The target is a DUF5085 domain-containing protein from Anaerobacillus, and the sequence used here may be a single domain of it.

Target sequence: MKKTMGLELIKDTTEISSENKRVASFIKEHNLDVYDYGVILNSVKEIDFFIEFFQKEDVYDSKYSLFKIEAPEQKSVFTDFGFISNNDNAYLYEELIIPFTTSGNNEKDILTALEQMDEHLVAIDHDTKKTIYFVERYHQQLIEGIANAYNINVIFYL

Its binding site is a patch of strands, loops and helical segments where acidic side chains lie among tyrosines. The binder is a 63-residue minibinder that meets this patch mainly through its third helix.

Starting binder: MNIKELIDRAAEESGSVAEVYLRAREEVSELLKDKGRRKKLIAINKIFQELRERFGFDYRDVR

A model of the two together, with the target as the first chain:
Amino acid sequence: MKKTMGLELIKDTTEISSENKRVASFIKEHNLDVYDYGVILNSVKEIDFFIEFFQKEDVYDSKYSLFKIEAPEQKSVFTDFGFISNNDNAYLYEELIIPFTTSGNNEKDILTALEQMDEHLVAIDHDTKKTIYFVERYHQQLIEGIANAYNINVIFYL
Amino acid sequence: MNIKELIDRAAEESGSVAEVYLRAREEVSELLKDKGRRKKLIAINKIFQELRERFGFDYRDVR
Repeated sequence: MKKTMGLELIKDTTEISSENKRVASFIKEHNLDVYDYGVILNSVKEIDFFIEFFQKEDVYDSKYSLFKIEAPEQKSVFTDFGFISNNDNAYLYEELIIPFTTSGNNEKDILTALEQMDEHLVAIDHDTKKTIYFVERYHQQLIEGIANAYNINVIFYL
Repeated sequence: MNIKELIDRAAEESGSVAEVYLRAREEVSELLKDKGRRKKLIAINKIFQELRERFGFDYRDVR
């Protein structure tokens, strides 16, 4: 999982690019991903540089935080909380989602708790360092309750 | 946009919390028809949160 930012434009990004060659060239030059009204940054660094460009072109609306899912397992509700970009990258809106990891002294208890949590998951990132689980923000207490019932720990927002 | 007013209007014509949700969601979709998908999803989530707070609405009440 990687945190990044989306920049929302005043209308569909493809439409803006067809009307404004400077925007199209900028997106291509910086290899920016796109989806709907959004341009997706590769990292949160130097965001002001990108915002200032879209403001200068008078197409900037707002910014929003994203989780990029690097090794995604999508659950059935995934698209209610995120999207697959035009470059086939999986993203979740940070505003709607809270990630967590699990730990504990007994692996069997962890696996049993995860089986109960599974129906509430939006996605899983099978990151090589650690597995990261994603739920709707208002299910945080539900996940904590399951963890407590099985005497395991959950750590939200990494 | 005032999510509480949207819900109040939807409730005037509804016989259940699920119906309130569906009517409010439809109104939000119309009000935001010229906006991107992100703004619509965030507004729908706010409807859900308000109904949860007011009535104990649960995701399982709407399929």

At the outset, binder residues D34 and R37 form hydrogen bonds involving backbone atoms, while R38 and K39 make salt bridges to target E8 and D61, respectively. Further along the binder's helix, L41, I42 and N45 lie against target D80, Y93, E95 and L96, and binder Q49 and R52 meet target Y138.

All structures and binding effects described here are computed by a structure prediction model, not measured in a laboratory. Each mutant carries one mutation in the binder and is compared with the parent, the best design up to that point.

## Mutant 1: Q49M

Q49M, in helix 3, leaves predicted binding about the same. Methionine rests against target Y138 just as glutamine does, and elsewhere binder R38 adds a salt bridge to target E95. A more hydrophobic side chain of similar length seems to offer this tyrosine nothing extra. The starting design remains the parent.

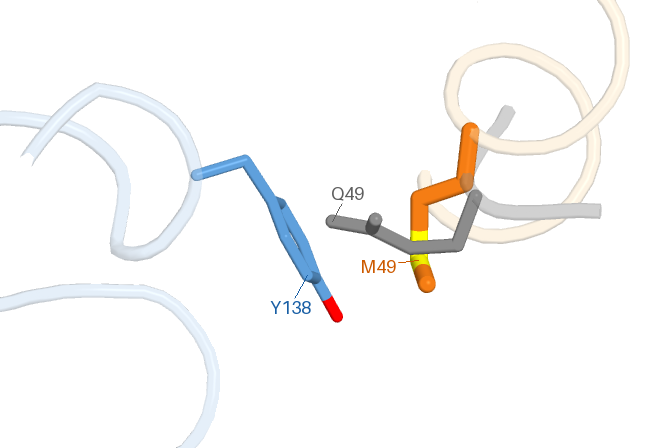
Q49M beside target Y138, with the old side chain in gray, the new one in orange and the target residue in blue. Here and below, any dashes link polar atoms that lie close in one sampled model; the discussion ignores those that don't recur across predictions.

## Mutant 2: R37A

R37A, at the start of helix 3, brings a large predicted loss. The parent's arginine makes a backbone hydrogen bond with target D36 and also bonds to the backbone of target T79 and G82. With alanine, the binder cannot be placed reliably on the target. A methyl group has neither arginine's reach nor its hydrogen bond donors, so the mutation probably removes an anchor. R37 stays.

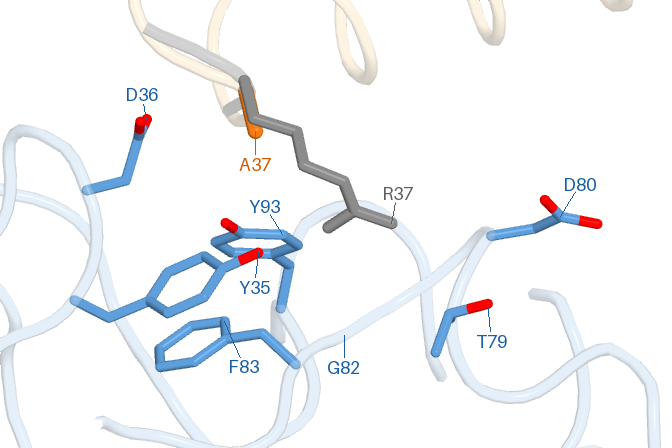
R37A, with the mutant laid onto the parent's pose, near target Y35, D36, T79 and G82.

## Mutant 3: G36L

In the loop leading into helix 3, G36L causes a large predicted loss. Glycine only grazes target E8, D36 and Y37, and the leucine mutant has no dependable modelled position on the target. A residue with little contact can still matter: glycine fits tight spaces and allows backbone angles that other residues resist. Either property could be at work here, and G36 is retained.

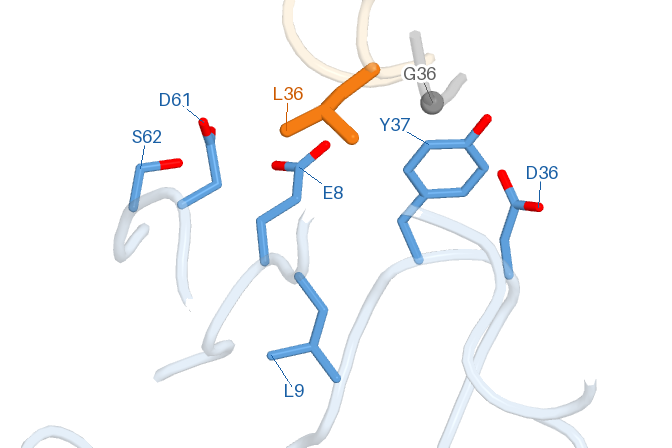
G36L among target residues including E8, D36 and Y37.

## Mutant 4: R38I

A large predicted loss follows R38I in helix 3. Arginine forms a salt bridge with target E8, hydrogen bonds to target S62 and lies against target Y64 and Y93. The isoleucine mutant's placement is too uncertain for its contacts to be read. Short, branched and uncharged, isoleucine is presumably a poor match for a site that combines aromatic rings with negative charge. The parent is unchanged.

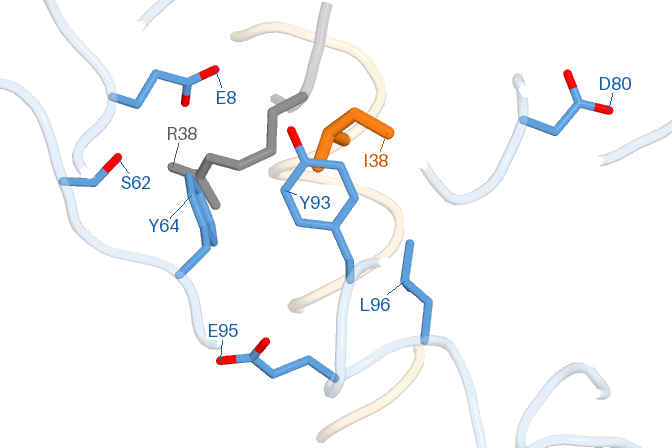
R38I with target E8, S62, Y64, Y93 and E95 nearby.

## Mutant 5: L6E

L6E, in helix 1, makes no appreciable difference to predicted binding. Neither leucine nor glutamate keeps up a contact with the target, which may be why such a sharp change in chemistry passes unnoticed. The mutation is not carried forward.

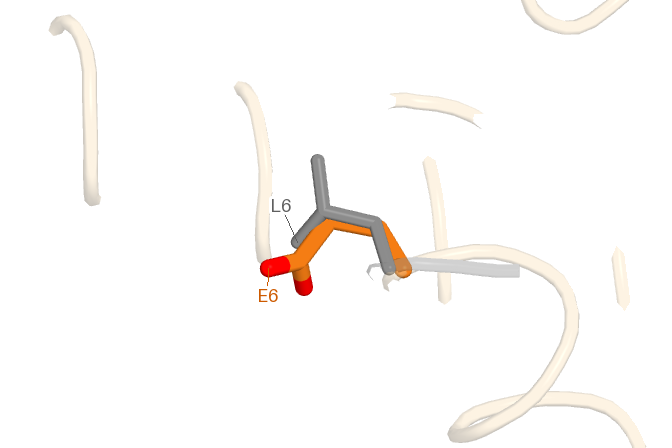
L6E, with no target residue close enough to be drawn.

## Mutant 6: R52F

R52F, far along helix 3, yields a predicted gain. Arginine lies against target Y138 and hydrogen bonds to its backbone. Phenylalanine gives up that bond but touches both Y138 and H139 of the target, suggesting that a ring suits this aromatic pair.

Other contacts appear as well. Binder R38 forms a salt bridge with target E95, and in the binder's C-terminal loop, Y59 meets target V77 and R63 bonds to the backbone of target S76. Some of the benefit may therefore come from better seating overall. This mutant becomes the parent.

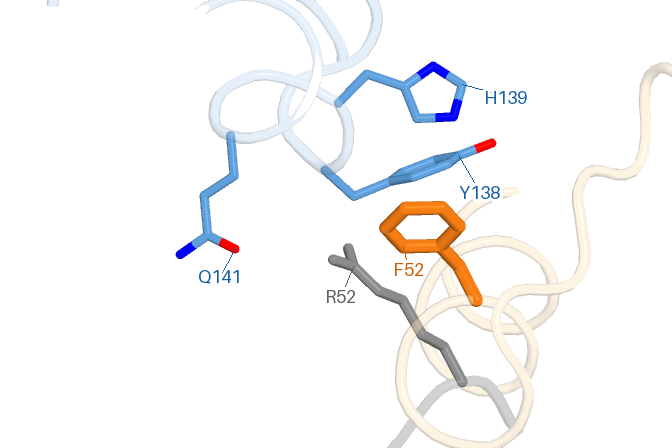
R52F next to target Y138, H139 and Q141.

## Mutant 7: R38F

With R38F, the result is a large predicted loss. Phenylalanine preserves the contacts with target Y64 and Y93, but not the salt bridges to target E8 and E95 or the hydrogen bond to target S62. Binder I42 picks up target L96, while binder Y59 leaves target V77. Contact with the tyrosines apparently cannot make up for the missing polar interactions, so the parent keeps R38.

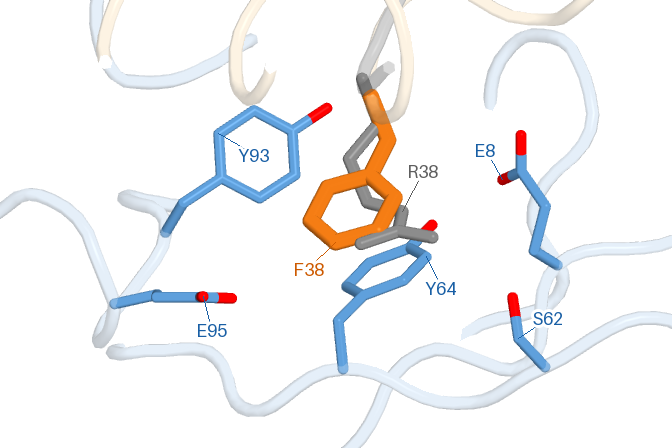
R38F amid target E8, S62, Y64, Y93 and E95.

## Mutant 8: R63L

R63L, at the binder's last residue, leads to a predicted loss. Arginine hydrogen bonds to the backbone of target S76, leans on target V77 and pairs with the charge of target D80. Leucine holds no lasting contact with the target. The polar end of arginine likely tethers the binder's tail, and the mutation is dropped.

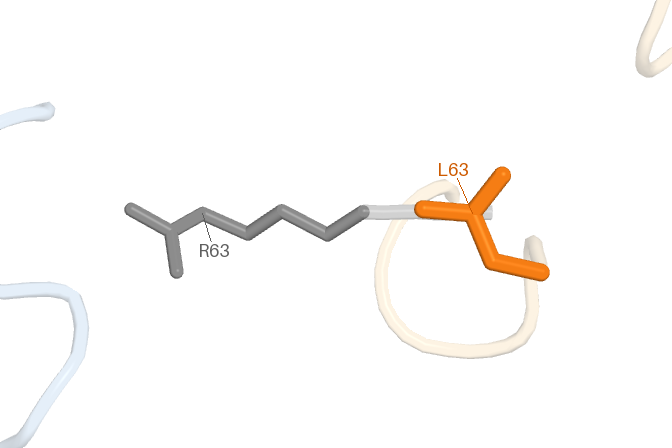
R63L, with the parent laid onto the mutant's pose and no target residue near enough to be drawn.

## Mutant 9: L41F

L41F, in helix 3, produces a large predicted loss. Leucine fits against target D80 and Y93, whereas phenylalanine retains only D80. The contacts from binder R38, Y59 and R63 that arrived with R52F also disappear, although binder R37 gains a hydrogen bond to target Y35 and binder I42 reaches target L96. The larger, rigid ring may fit poorly and shift the helix. L41 stays.

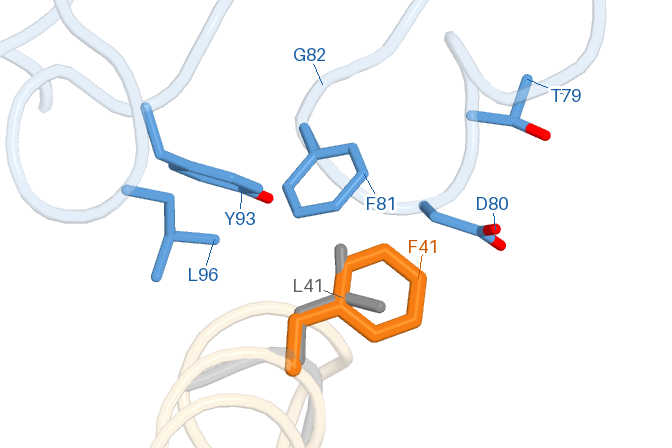
L41F near target D80, F81, Y93 and L96.

## Mutant 10: G36I

G36I, in the loop before helix 3, gives a large predicted loss. Where glycine just brushes target D36 and Y37, isoleucine presses against target E8 and Y37. Meanwhile, the backbone hydrogen bonds from binder D34 to target Y37 and from binder R37 to target D36 are lost, as is the salt bridge from binder R38 to target E95. Together with G36L, this suggests that bulk here keeps the two backbones apart. The parent stands.

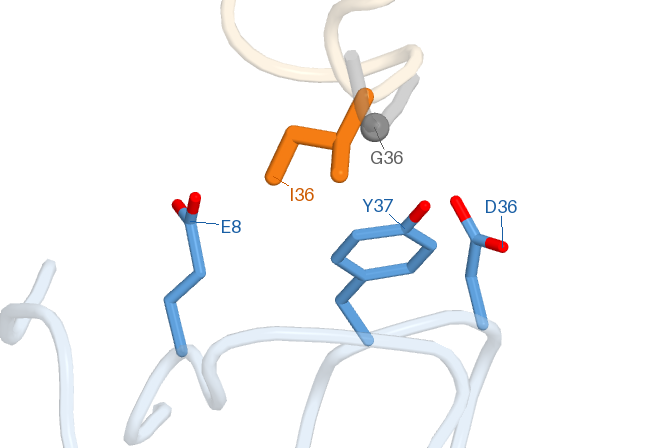
G36I beside target E8, D36 and Y37.

## Mutant 11: Q49E

A predicted gain comes with Q49E in helix 3. Glutamate contacts target Y138, as glutamine does, and forms no new salt bridge with the target. Hydrogen bonds from binder R38 to target S62 and from binder Y59 to target E136 are lost, so the contacts do not explain the result. Since methionine made no difference in the starting design, the negative charge may matter, though that is conjecture. The new parent carries R52F and Q49E.

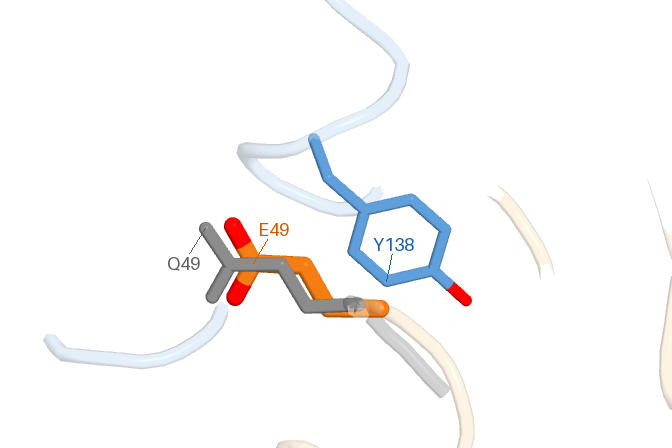
Q49E alongside target Y138.

## Mutant 12: K39R

Predicted binding holds level with K39R in helix 3. Both lysine and arginine form salt bridges with target E8 and D61. Lysine's additional close fit against E8 goes, and a salt bridge appears between binder R25 and target D80. Either positive side chain seems to satisfy this acidic pair, and the parent keeps K39.

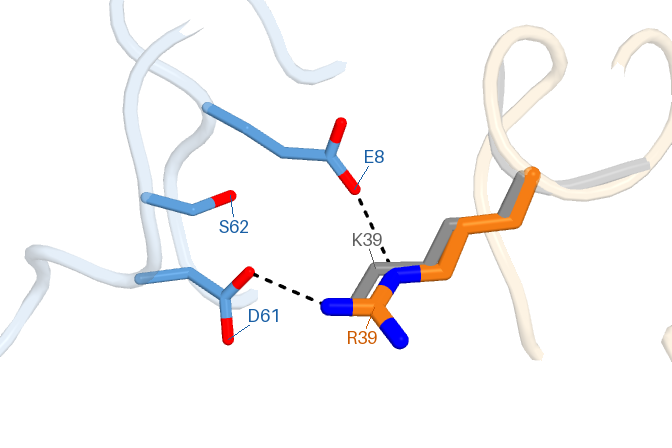
K39R with target E8, D61 and S62.

## Mutant 13: Y59F

Y59F, in the C-terminal loop, results in a predicted loss. Tyrosine sits against target V77, D80 and F81 and hydrogen bonds to D80. Phenylalanine lacks only the hydroxyl, yet sustains none of these contacts.

The surroundings rearrange too. Binder R63 trades target S76 and V77 for target F81 and E136, and target H139 loses binder F52 while gaining a hydrogen bond with binder D58. The hydroxyl probably holds the ring, and with it the loop, in place. Y59 is retained.

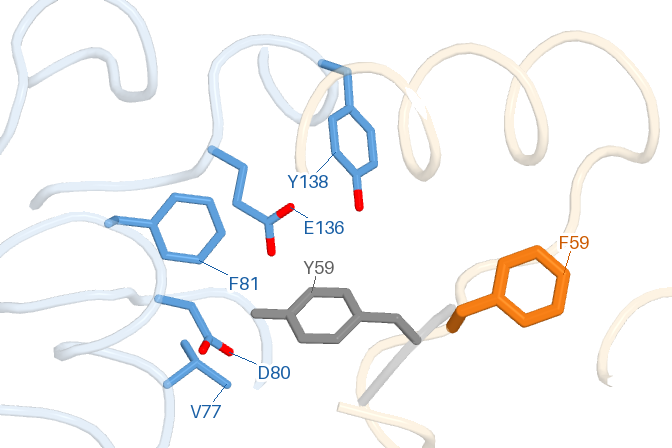
Y59F near target V77, D80, F81, E136 and Y138.

## Mutant 14: A11I

In helix 1, A11I is essentially neutral for predicted binding. Neither alanine nor isoleucine consistently reaches the target, so the extra bulk seems to have nothing to engage. The parent remains as it is.

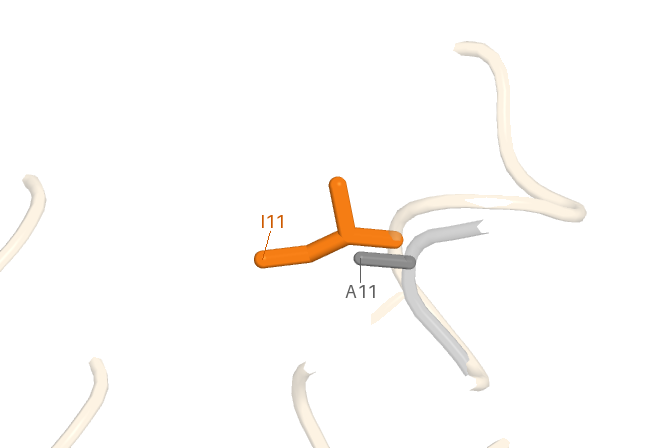
A11I, with no target residue within drawing range.

## Mutant 15: F52M

F52M, in helix 3, registers a predicted loss. Methionine keeps phenylalanine's contact with target Y138 but misses target H139. In the binder's tail, Y59 moves from target V77 to target E136, and binder R60 and R63 lose hydrogen bonds to the backbone of target L121 and S76, respectively. Both flexible side chains seen here, arginine and methionine, fare worse than phenylalanine, supporting the idea that a flat ring spans the target's aromatic pair better. F52 stays.

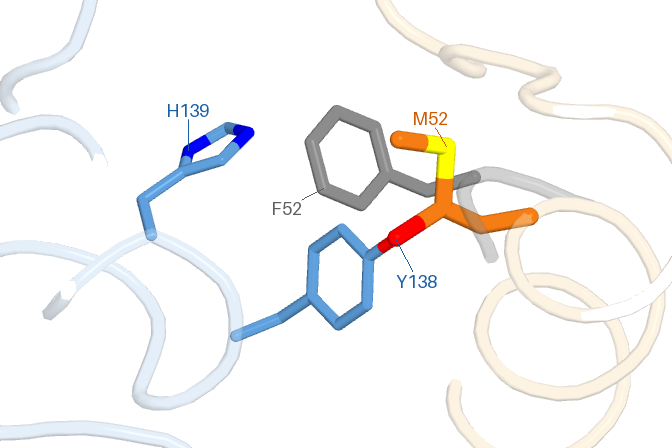
F52M beside target Y138 and H139.

## Mutant 16: R38M

The outcome of R38M is a large predicted loss. Methionine still lies against target Y64 and Y93 but cannot form arginine's salt bridges with target E8 and E95. Its binder neighbors D34, R37 and K39 each lose an interaction too. New contacts from binder N45, K46 and D58 to target F81, E95 and H139, respectively, do not compensate. Branched, aromatic and flexible hydrophobic replacements all fare badly here, which points to arginine's charged end as the missing ingredient. R38 is kept.

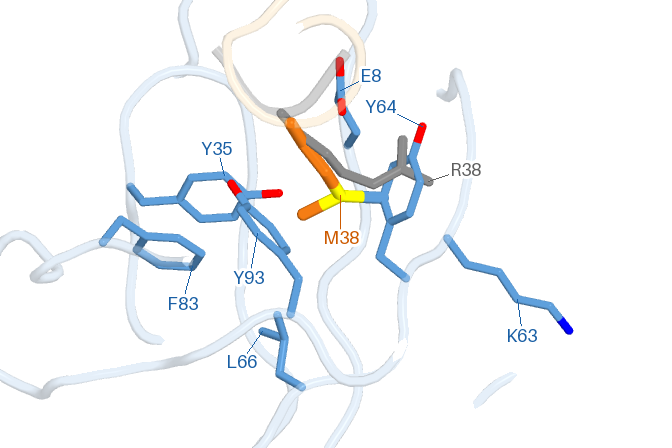
R38M among target residues including E8, Y64 and Y93.

## Mutant 17: I44F

I44F, in helix 3, brings a predicted gain. Neither side chain makes a persistent contact with the target, and the only change at the interface is the loss of binder R37's hydrogen bond to the backbone of target G82. The contacts leave this gain unexplained, though the ring might help from within the binder's own fold. The mutation is carried forward.

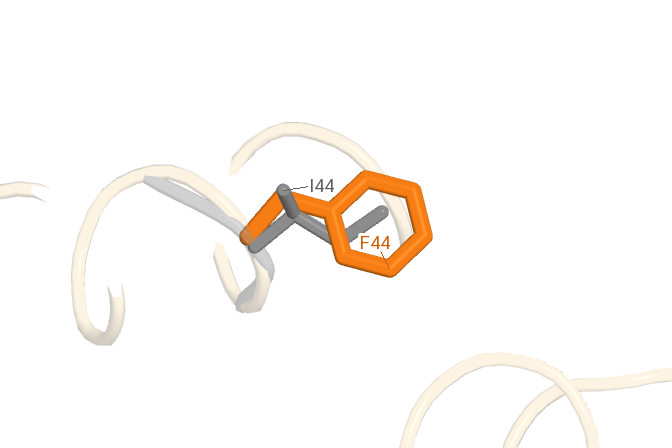
I44F, with no target residue close enough to appear.

## The final design

The best design combines I44F, Q49E and R52F. It shows a large predicted gain over the starting binder, and its interface is modelled with confidence.

Final binder: MNIKELIDRAAEESGSVAEVYLRAREEVSELLKDKGRRKKLIAFNKIFEELFERFGFDYRDVR

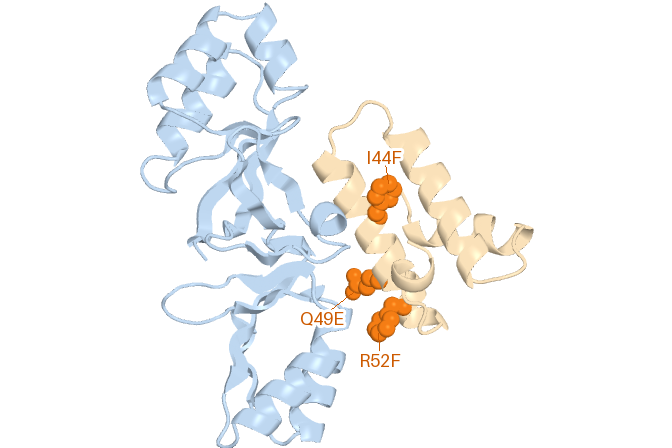
The whole final complex, with the target in pale blue, the binder in pale orange and the side chains changed by I44F, Q49E and R52F as orange spheres.

## What this target wants from a binder

Around the start of the binder's third helix, the predictions favor a close backbone approach and positive charge. That means glycine at 36, arginine at 37 to reach the target's backbone, and arginine at 38 to pair with target E8 and E95 while lying against target Y64 and Y93. Binder position 39 accepts lysine or arginine opposite target E8 and D61.

Further along the binder, they favor leucine over phenylalanine at 41, and phenylalanine at 52 to span target Y138 and H139. Glutamate at binder position 49 and phenylalanine at 44 are also preferred, for reasons the contacts do not reveal. In the binder's tail, tyrosine at 59 and arginine at 63 supply polar groups that engage target D80.

The changes to avoid in the binder, according to the predictions, are added bulk at 36 or 41, truncation at 37, hydrophobic replacements at 38 or 63, and removal of the ring at 52 or the hydroxyl at 59.